Student: A loop isoleucine, touched by both CDR2 and CDR3 of a nanobody, stands out in this site on a bacterial DUF1232 domain-containing protein.

The target is: MEKTLQKFYDLLPESLRSVAARHSQSLDSATADYLRDELKAYRKQAAAESLKNNCIDIELVDRMIETLKRLLSDFNRFNDAEKMVISAATRYFLDSEDAQLDFSDRFGFDDDLAVLNAALLAIGKEDMIVVRA

The starting nanobody is: QVQLQESGGGLVQPGGSLRLSCAASGFNDNLYVDSWVRQAPGEGREWVSSIVWLVGTTYYADSVKGRFTIARDNVKNTLYLLMDSLKSDDTAVYYCARSHLFEPYDYSWGQGTQVTVSS

Computed backbone of the complex, before any changes:
């Protein structure tokens, strides 16, 4: 297994590895554009839901989305394995099939945060680590 | 189990300075996010500052930015909060808290140290 991908999976809790692996897909310009548009739509949904639900940490959501958007905008600076890691973190974050129900859970973004920060460490972007306030 | 112990609180004049310390017991795998959180009387807890132990990246609440500095000492396994230009609004019990980067909901908390800014 490629060293970057192996580091990414090894950093993750065991329960998250198989889902993260399924999302570790290739990333080209069209896919990066698509994922950025999906993140924009997700941000609007989360913002609208946060007006109705005080449990949503909208500031954390915003920080994760901005981090993912920066990675996607710079995707050409990454090698193929790093792109797969970025794809996995982005798709995992977006794969909240029932985002409104997840928005009511106090742990709803903890897995997303762990996956994103593992991805950042695996691709050498430790300076971009996202923290909960 | 990690144990956290704050010290360095006290009474200080407005405009004064204070340094808080948080001694952590046990080993540090460098994957911790350490934080200062404060609670004024009758208020909820307010996040103040965080540091990612591995790389030393720091984060600050807008209310303290430019006045407070979070720092770490890897040899002593100790977290610091250097507070300058203190205001009465900074009066609170200050807690240090530690979470693992990949278990961000699982905090260890200290017992707190009182900071009082008053003439």

How do they meet?

Tutor: Every structure and binding effect here comes from computation, not experiment. Numbering runs sequentially along each chain, not by an antibody scheme. Your isoleucine is target Ile129, contacted by binder Val52, Tyr59 and Leu101. In CDR3, Phe102 lies against a helical patch including target Leu11, Ala118 and Leu121, while binder Pro104 and Tyr105 meet target Asp110.

Student: Does putting tyrosine in place of the binder's Val52, isoleucine in place of Phe102 and histidine in place of Tyr107 compromise recognition?

Tutor: Yes, predicted recognition suffers. Val52 originally touches target Ile129, Phe102 covers the helical patch, and Tyr107 grazes target Arg132. The mutant cannot be placed reliably, and no single mutation can be blamed.

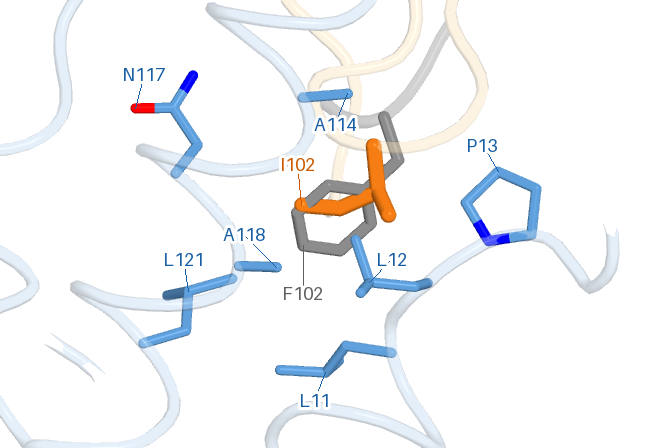
Isoleucine in place of Phe102 near target Leu11, Ala118 and Leu121, with the old side chain gray, the new orange and target residues blue. Throughout, dashed lines are the polar contacts of just the one model drawn; the text goes by what most predictions agree on, which may be fewer bonds.

Student: With glutamate in place of Val55, phenylalanine in place of Leu101 and alanine in place of Tyr105, does it bind more or less avidly?

Tutor: Far less avidly, the prediction suggests, with no dependable geometry. Val55 rests against target Glu126, so glutamate might be repelled, while phenylalanine might crowd Leu101's space beside target Asn117, Leu121 and Ile129.

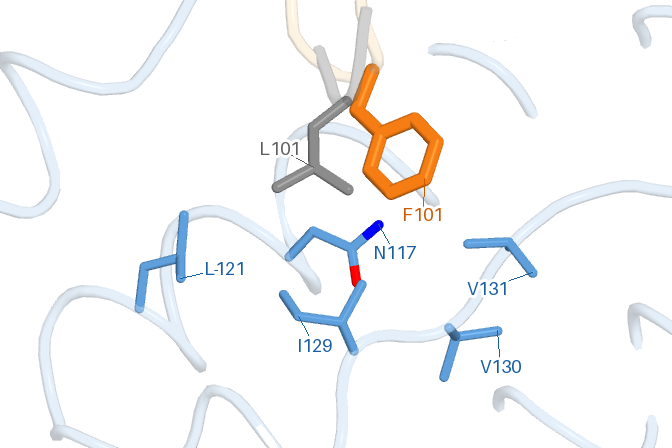
Phenylalanine in place of Leu101, near target Asn117, Leu121 and Ile129.

Student: True or false: glycine in place of Tyr59, with phenylalanine in place of Tyr105, strengthens binding.

Tutor: False; predicted binding weakens. Tyr59 hydrogen-bonds to the backbone of target Ile129 and leans on Val131, while binder Tyr105 meets target Phe107 and Asp110. Losing Tyr59's side chain may matter, but the new contacts are uncertain.

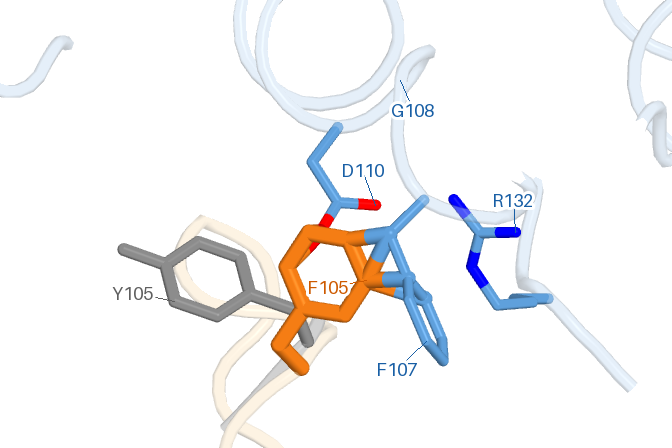
Phenylalanine in place of Tyr105, near target Phe107 and Asp110.

Student: Is phenylalanine in place of Tyr59, with isoleucine in place of Leu101, deleterious?

Tutor: Yes, it is predicted to be. Phenylalanine lacks the hydroxyl for that bond to target Ile129. This is a possible cause, though the model settles on no clear arrangement.

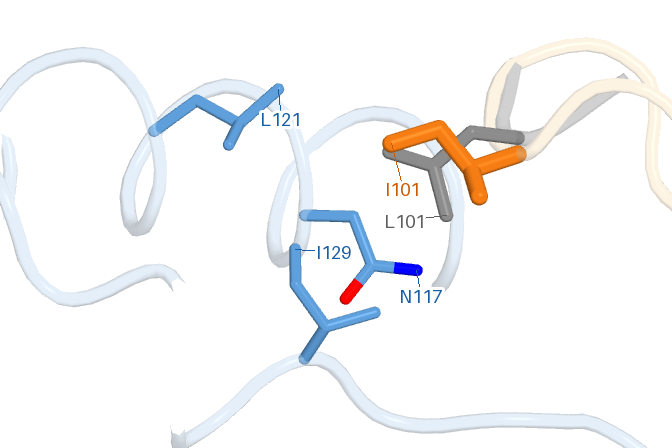
Isoleucine in place of Leu101, near target Asn117, Leu121 and Ile129.

Student: Evaluate the effect of isoleucine in place of Val52 on affinity.

Tutor: Predicted affinity decreases. Valine touches target Ile129, and an extra carbon may fit poorly in this parent, but there is no trustworthy structure to confirm that.

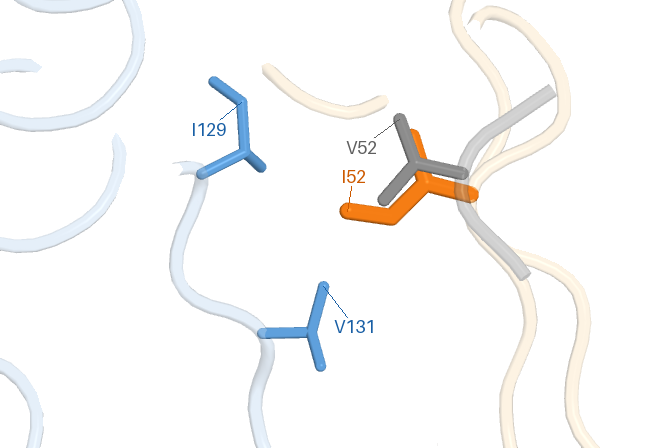
Isoleucine in place of Val52, near target Ile129 and Val131.

Student: I'm considering ordering the mutant with threonine in place of Val52 and tryptophan in place of Phe102. Does it bind better or worse than the parent?

Tutor: Far worse in the prediction, and its placement is unresolved. Threonine brings a hydroxyl toward the target's nonpolar Ile129, and tryptophan may be too bulky for the helical patch. The starting nanobody remains the parent.

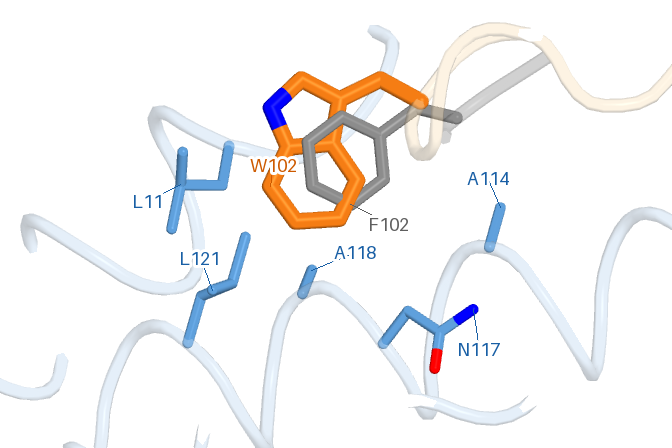
Tryptophan in place of Phe102, near target Leu11, Ala118 and Leu121.

Student: Does leucine in place of Phe102, with leucine in place of Asp106, compromise recognition?

Tutor: No, predicted recognition improves, and this becomes the parent. Leu102 keeps target Leu11 and Ala118 but gives up Ala114, Asn117 and Leu121. Binder position 106 makes no lasting contact before or after, so contacts alone don't explain the gain.

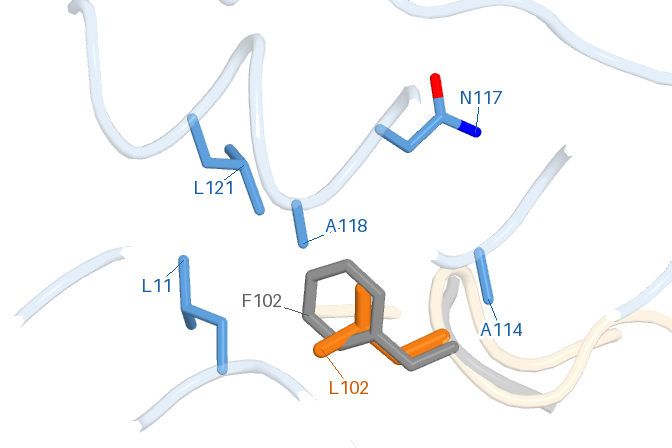
Leucine in place of Phe102, near target Leu11, Ala118 and Leu121.

Student: With asparagine in place of Val55 and valine in place of Leu101, does it bind more or less avidly?

Tutor: Apparently neither; modelled binding looks unchanged, so the parent stays. Asn55 trades packing on target Glu126 for a hydrogen bond to its backbone. Val101 keeps target Ile129 and bonds through its own backbone to Asn117. Other contacts appear, but binder Val52 loses target Ile129, perhaps offsetting them.

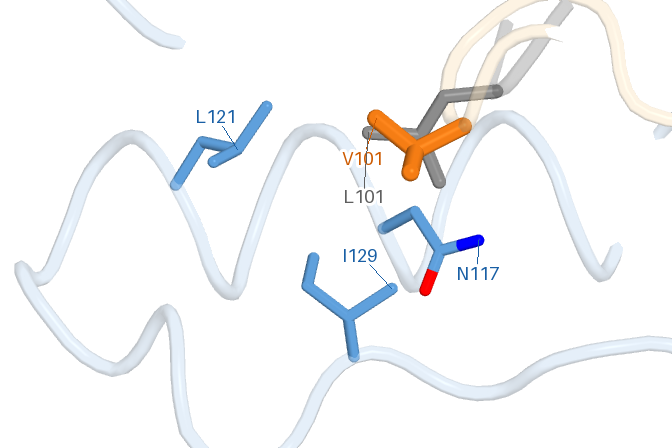
Valine in place of Leu101, near target Asn117, Leu121 and Ile129.

Student: True or false: tyrosine in place of Val55 strengthens binding.

Tutor: False; predicted binding gets much weaker, and no convincing complex emerges. Compact valine fits against target Glu126, where a large ring probably lacks room.

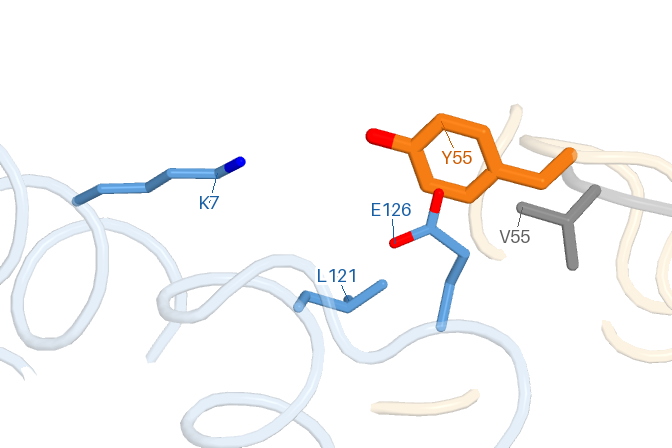
Tyrosine in place of Val55, near target Lys7, Leu121 and Glu126.

Student: Is lysine in place of Thr57, with isoleucine in place of Leu101, deleterious?

Tutor: No, it is predicted to be advantageous, and both carry forward. Ile101 keeps target Ile129, adds Leu121 and hydrogen-bonds through its backbone to Asn117. Binder Leu31 and Leu102 also gain target Leu121, and binder Leu54 reaches target Glu126. Lys57, like threonine, only brushes target Asp127, though their opposite charges may help. Ile101 also appears in an earlier, losing mutant, so the accompanying changes seem to matter.

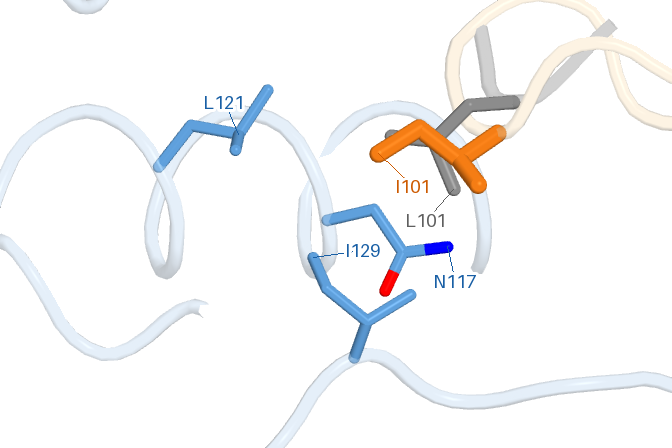
Isoleucine in place of Leu101, near target Asn117, Leu121 and Ile129.

Student: Evaluate the effect of alanine in place of Tyr59 on affinity.

Tutor: Computed affinity decreases. In this parent the ring lies against target Val131, and alanine, apparently too short to reach, loses that contact.

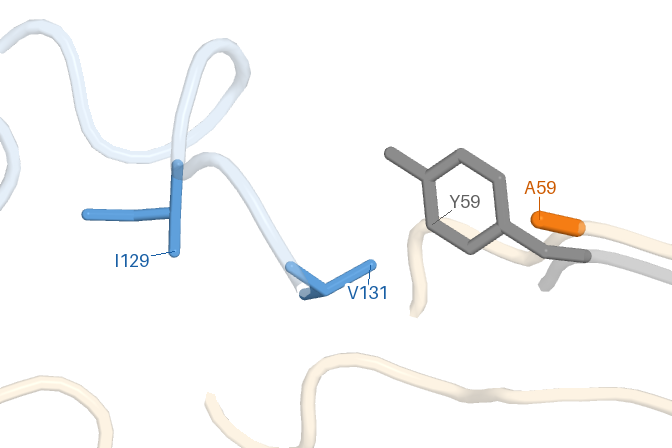
Alanine in place of Tyr59, near target Ile129 and Val131.

Student: Suppose I order leucine in place of Tyr59 with glycine in place of Leu102. Better or worse than the parent?

Tutor: Worse; predicted binding drops sharply. Leu59 still touches target Val131, but Gly102 merely skims the patch leucine covers, and Ile101 loses its bond to target Asn117. Lost hydrophobic burial and a looser CDR3 are plausible causes, though neither mutation is isolated.

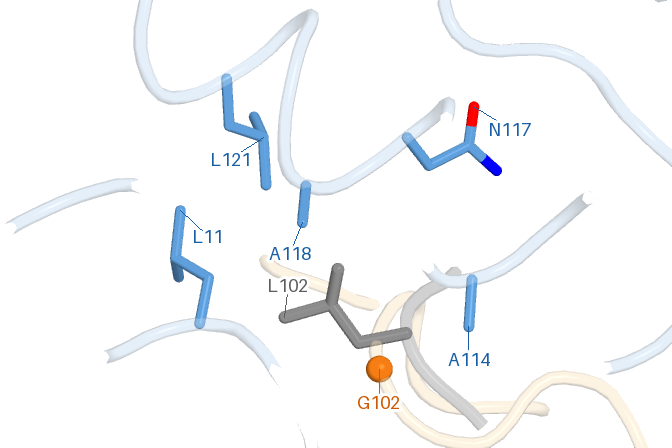
Glycine in place of Leu102, near target Leu11, Asn117, Ala118 and Leu121.

Student: Does arginine in place of Tyr105 compromise recognition?

Tutor: No, predicted recognition is essentially unaffected, and the parent stays. Arginine keeps tyrosine's contact with target Asp110, adding a salt bridge to it and a hydrogen bond to the backbone of target Phe107. The cost of stripping water from those groups may cancel the benefit.

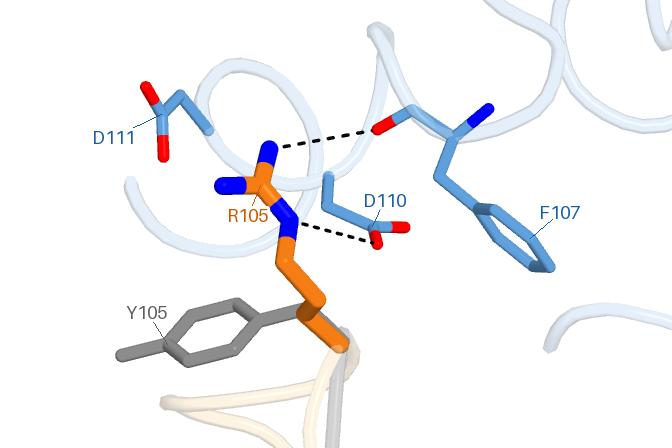
Arginine in place of Tyr105, near target Phe107, Asp110 and Asp111.

Student: With glycine in place of Tyr105, does it bind more or less avidly?

Tutor: More avidly, by prediction, making this the parent. Tyrosine presses on target Asp110, whereas glycine hardly reaches Asp110 or Arg132. Contacts don't account for the gain; perhaps glycine lets CDR3 adopt a more comfortable shape.

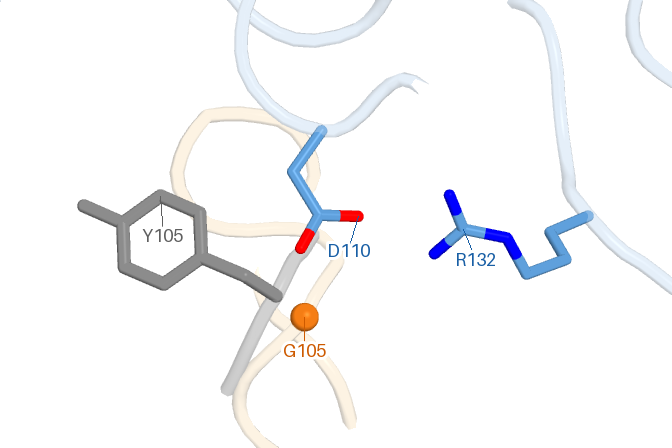
Glycine in place of Tyr105, near target Asp110 and Arg132.

Student: True or false: isoleucine in place of Val52, isoleucine in place of Leu54 and asparagine in place of Val55 together strengthen binding.

Tutor: True, predicted binding improves, and all three are kept. Ile52 adds target Val131 to Ile129. Ile54 stays against target Glu126, and Asn55 swaps packing there for a bond to its backbone. Pro104 loses a backbone hydrogen bond to target Arg132. Since Ile52 alone hurts the starting nanobody and Asn55 appears in a neutral mutant, the benefit probably depends on context.

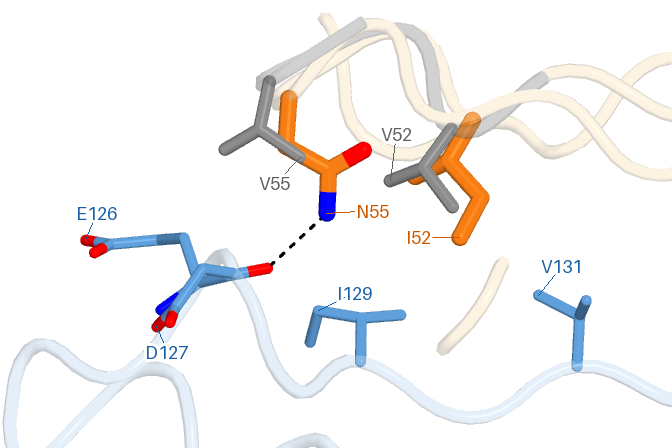
Asparagine in place of Val55 and isoleucine in place of Val52, near target Glu126, Asp127, Ile129 and Val131.

Student: Which design is best overall?

Tutor: That one, with a confidently modelled interface and far better predicted binding than the start.

Its sequence is: QVQLQESGGGLVQPGGSLRLSCAASGFNDNLYVDSWVRQAPGEGREWVSSIIWINGKTYYADSVKGRFTIARDNVKNTLYLLMDSLKSDDTAVYYCARSHILEPGLYSWGQGTQVTVSS

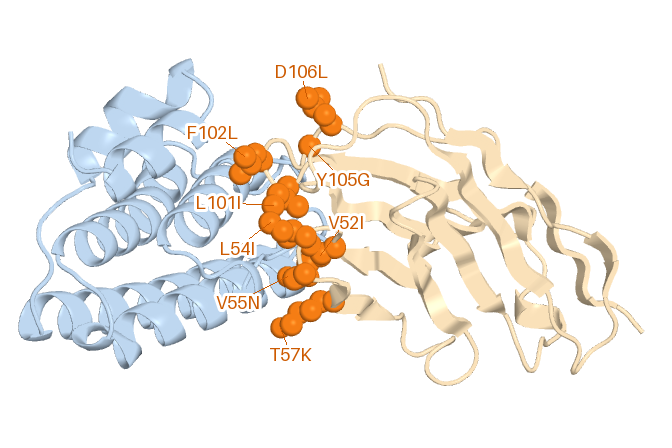
The final complex, with the target pale blue, the binder pale orange and side chains that differ from the start as orange spheres.

Student: So what does this target want from a binder?

Tutor: The predictions favor medium-sized aliphatic side chains on its nonpolar surfaces. In CDR3, Ile101 meets target Leu121 and Ile129 while bonding to Asn117, binder Leu102 covers the helical patch, and binder Pro104 rests on target Asp110, Leu113 and Ala114. Binder Val33, Trp47 and Ile52 line the target loop from Ile129 to Ala133, and binder Leu31 adds to the cover on target Leu121.

In CDR2, the favored design sets Ile54 against target Glu126, while polar Asn55 and Lys57 bond to the target backbone at Glu126 and Asp127. The predictions also favor glycine at binder position 105 and keeping Tyr59, although that ring is not among the final steady contacts.

They disfavor tyrosine at binder position 55 and alanine at 59. On the less direct evidence of combined mutations, avoid glutamate at 55, phenylalanine at 101, and tryptophan or glycine at 102.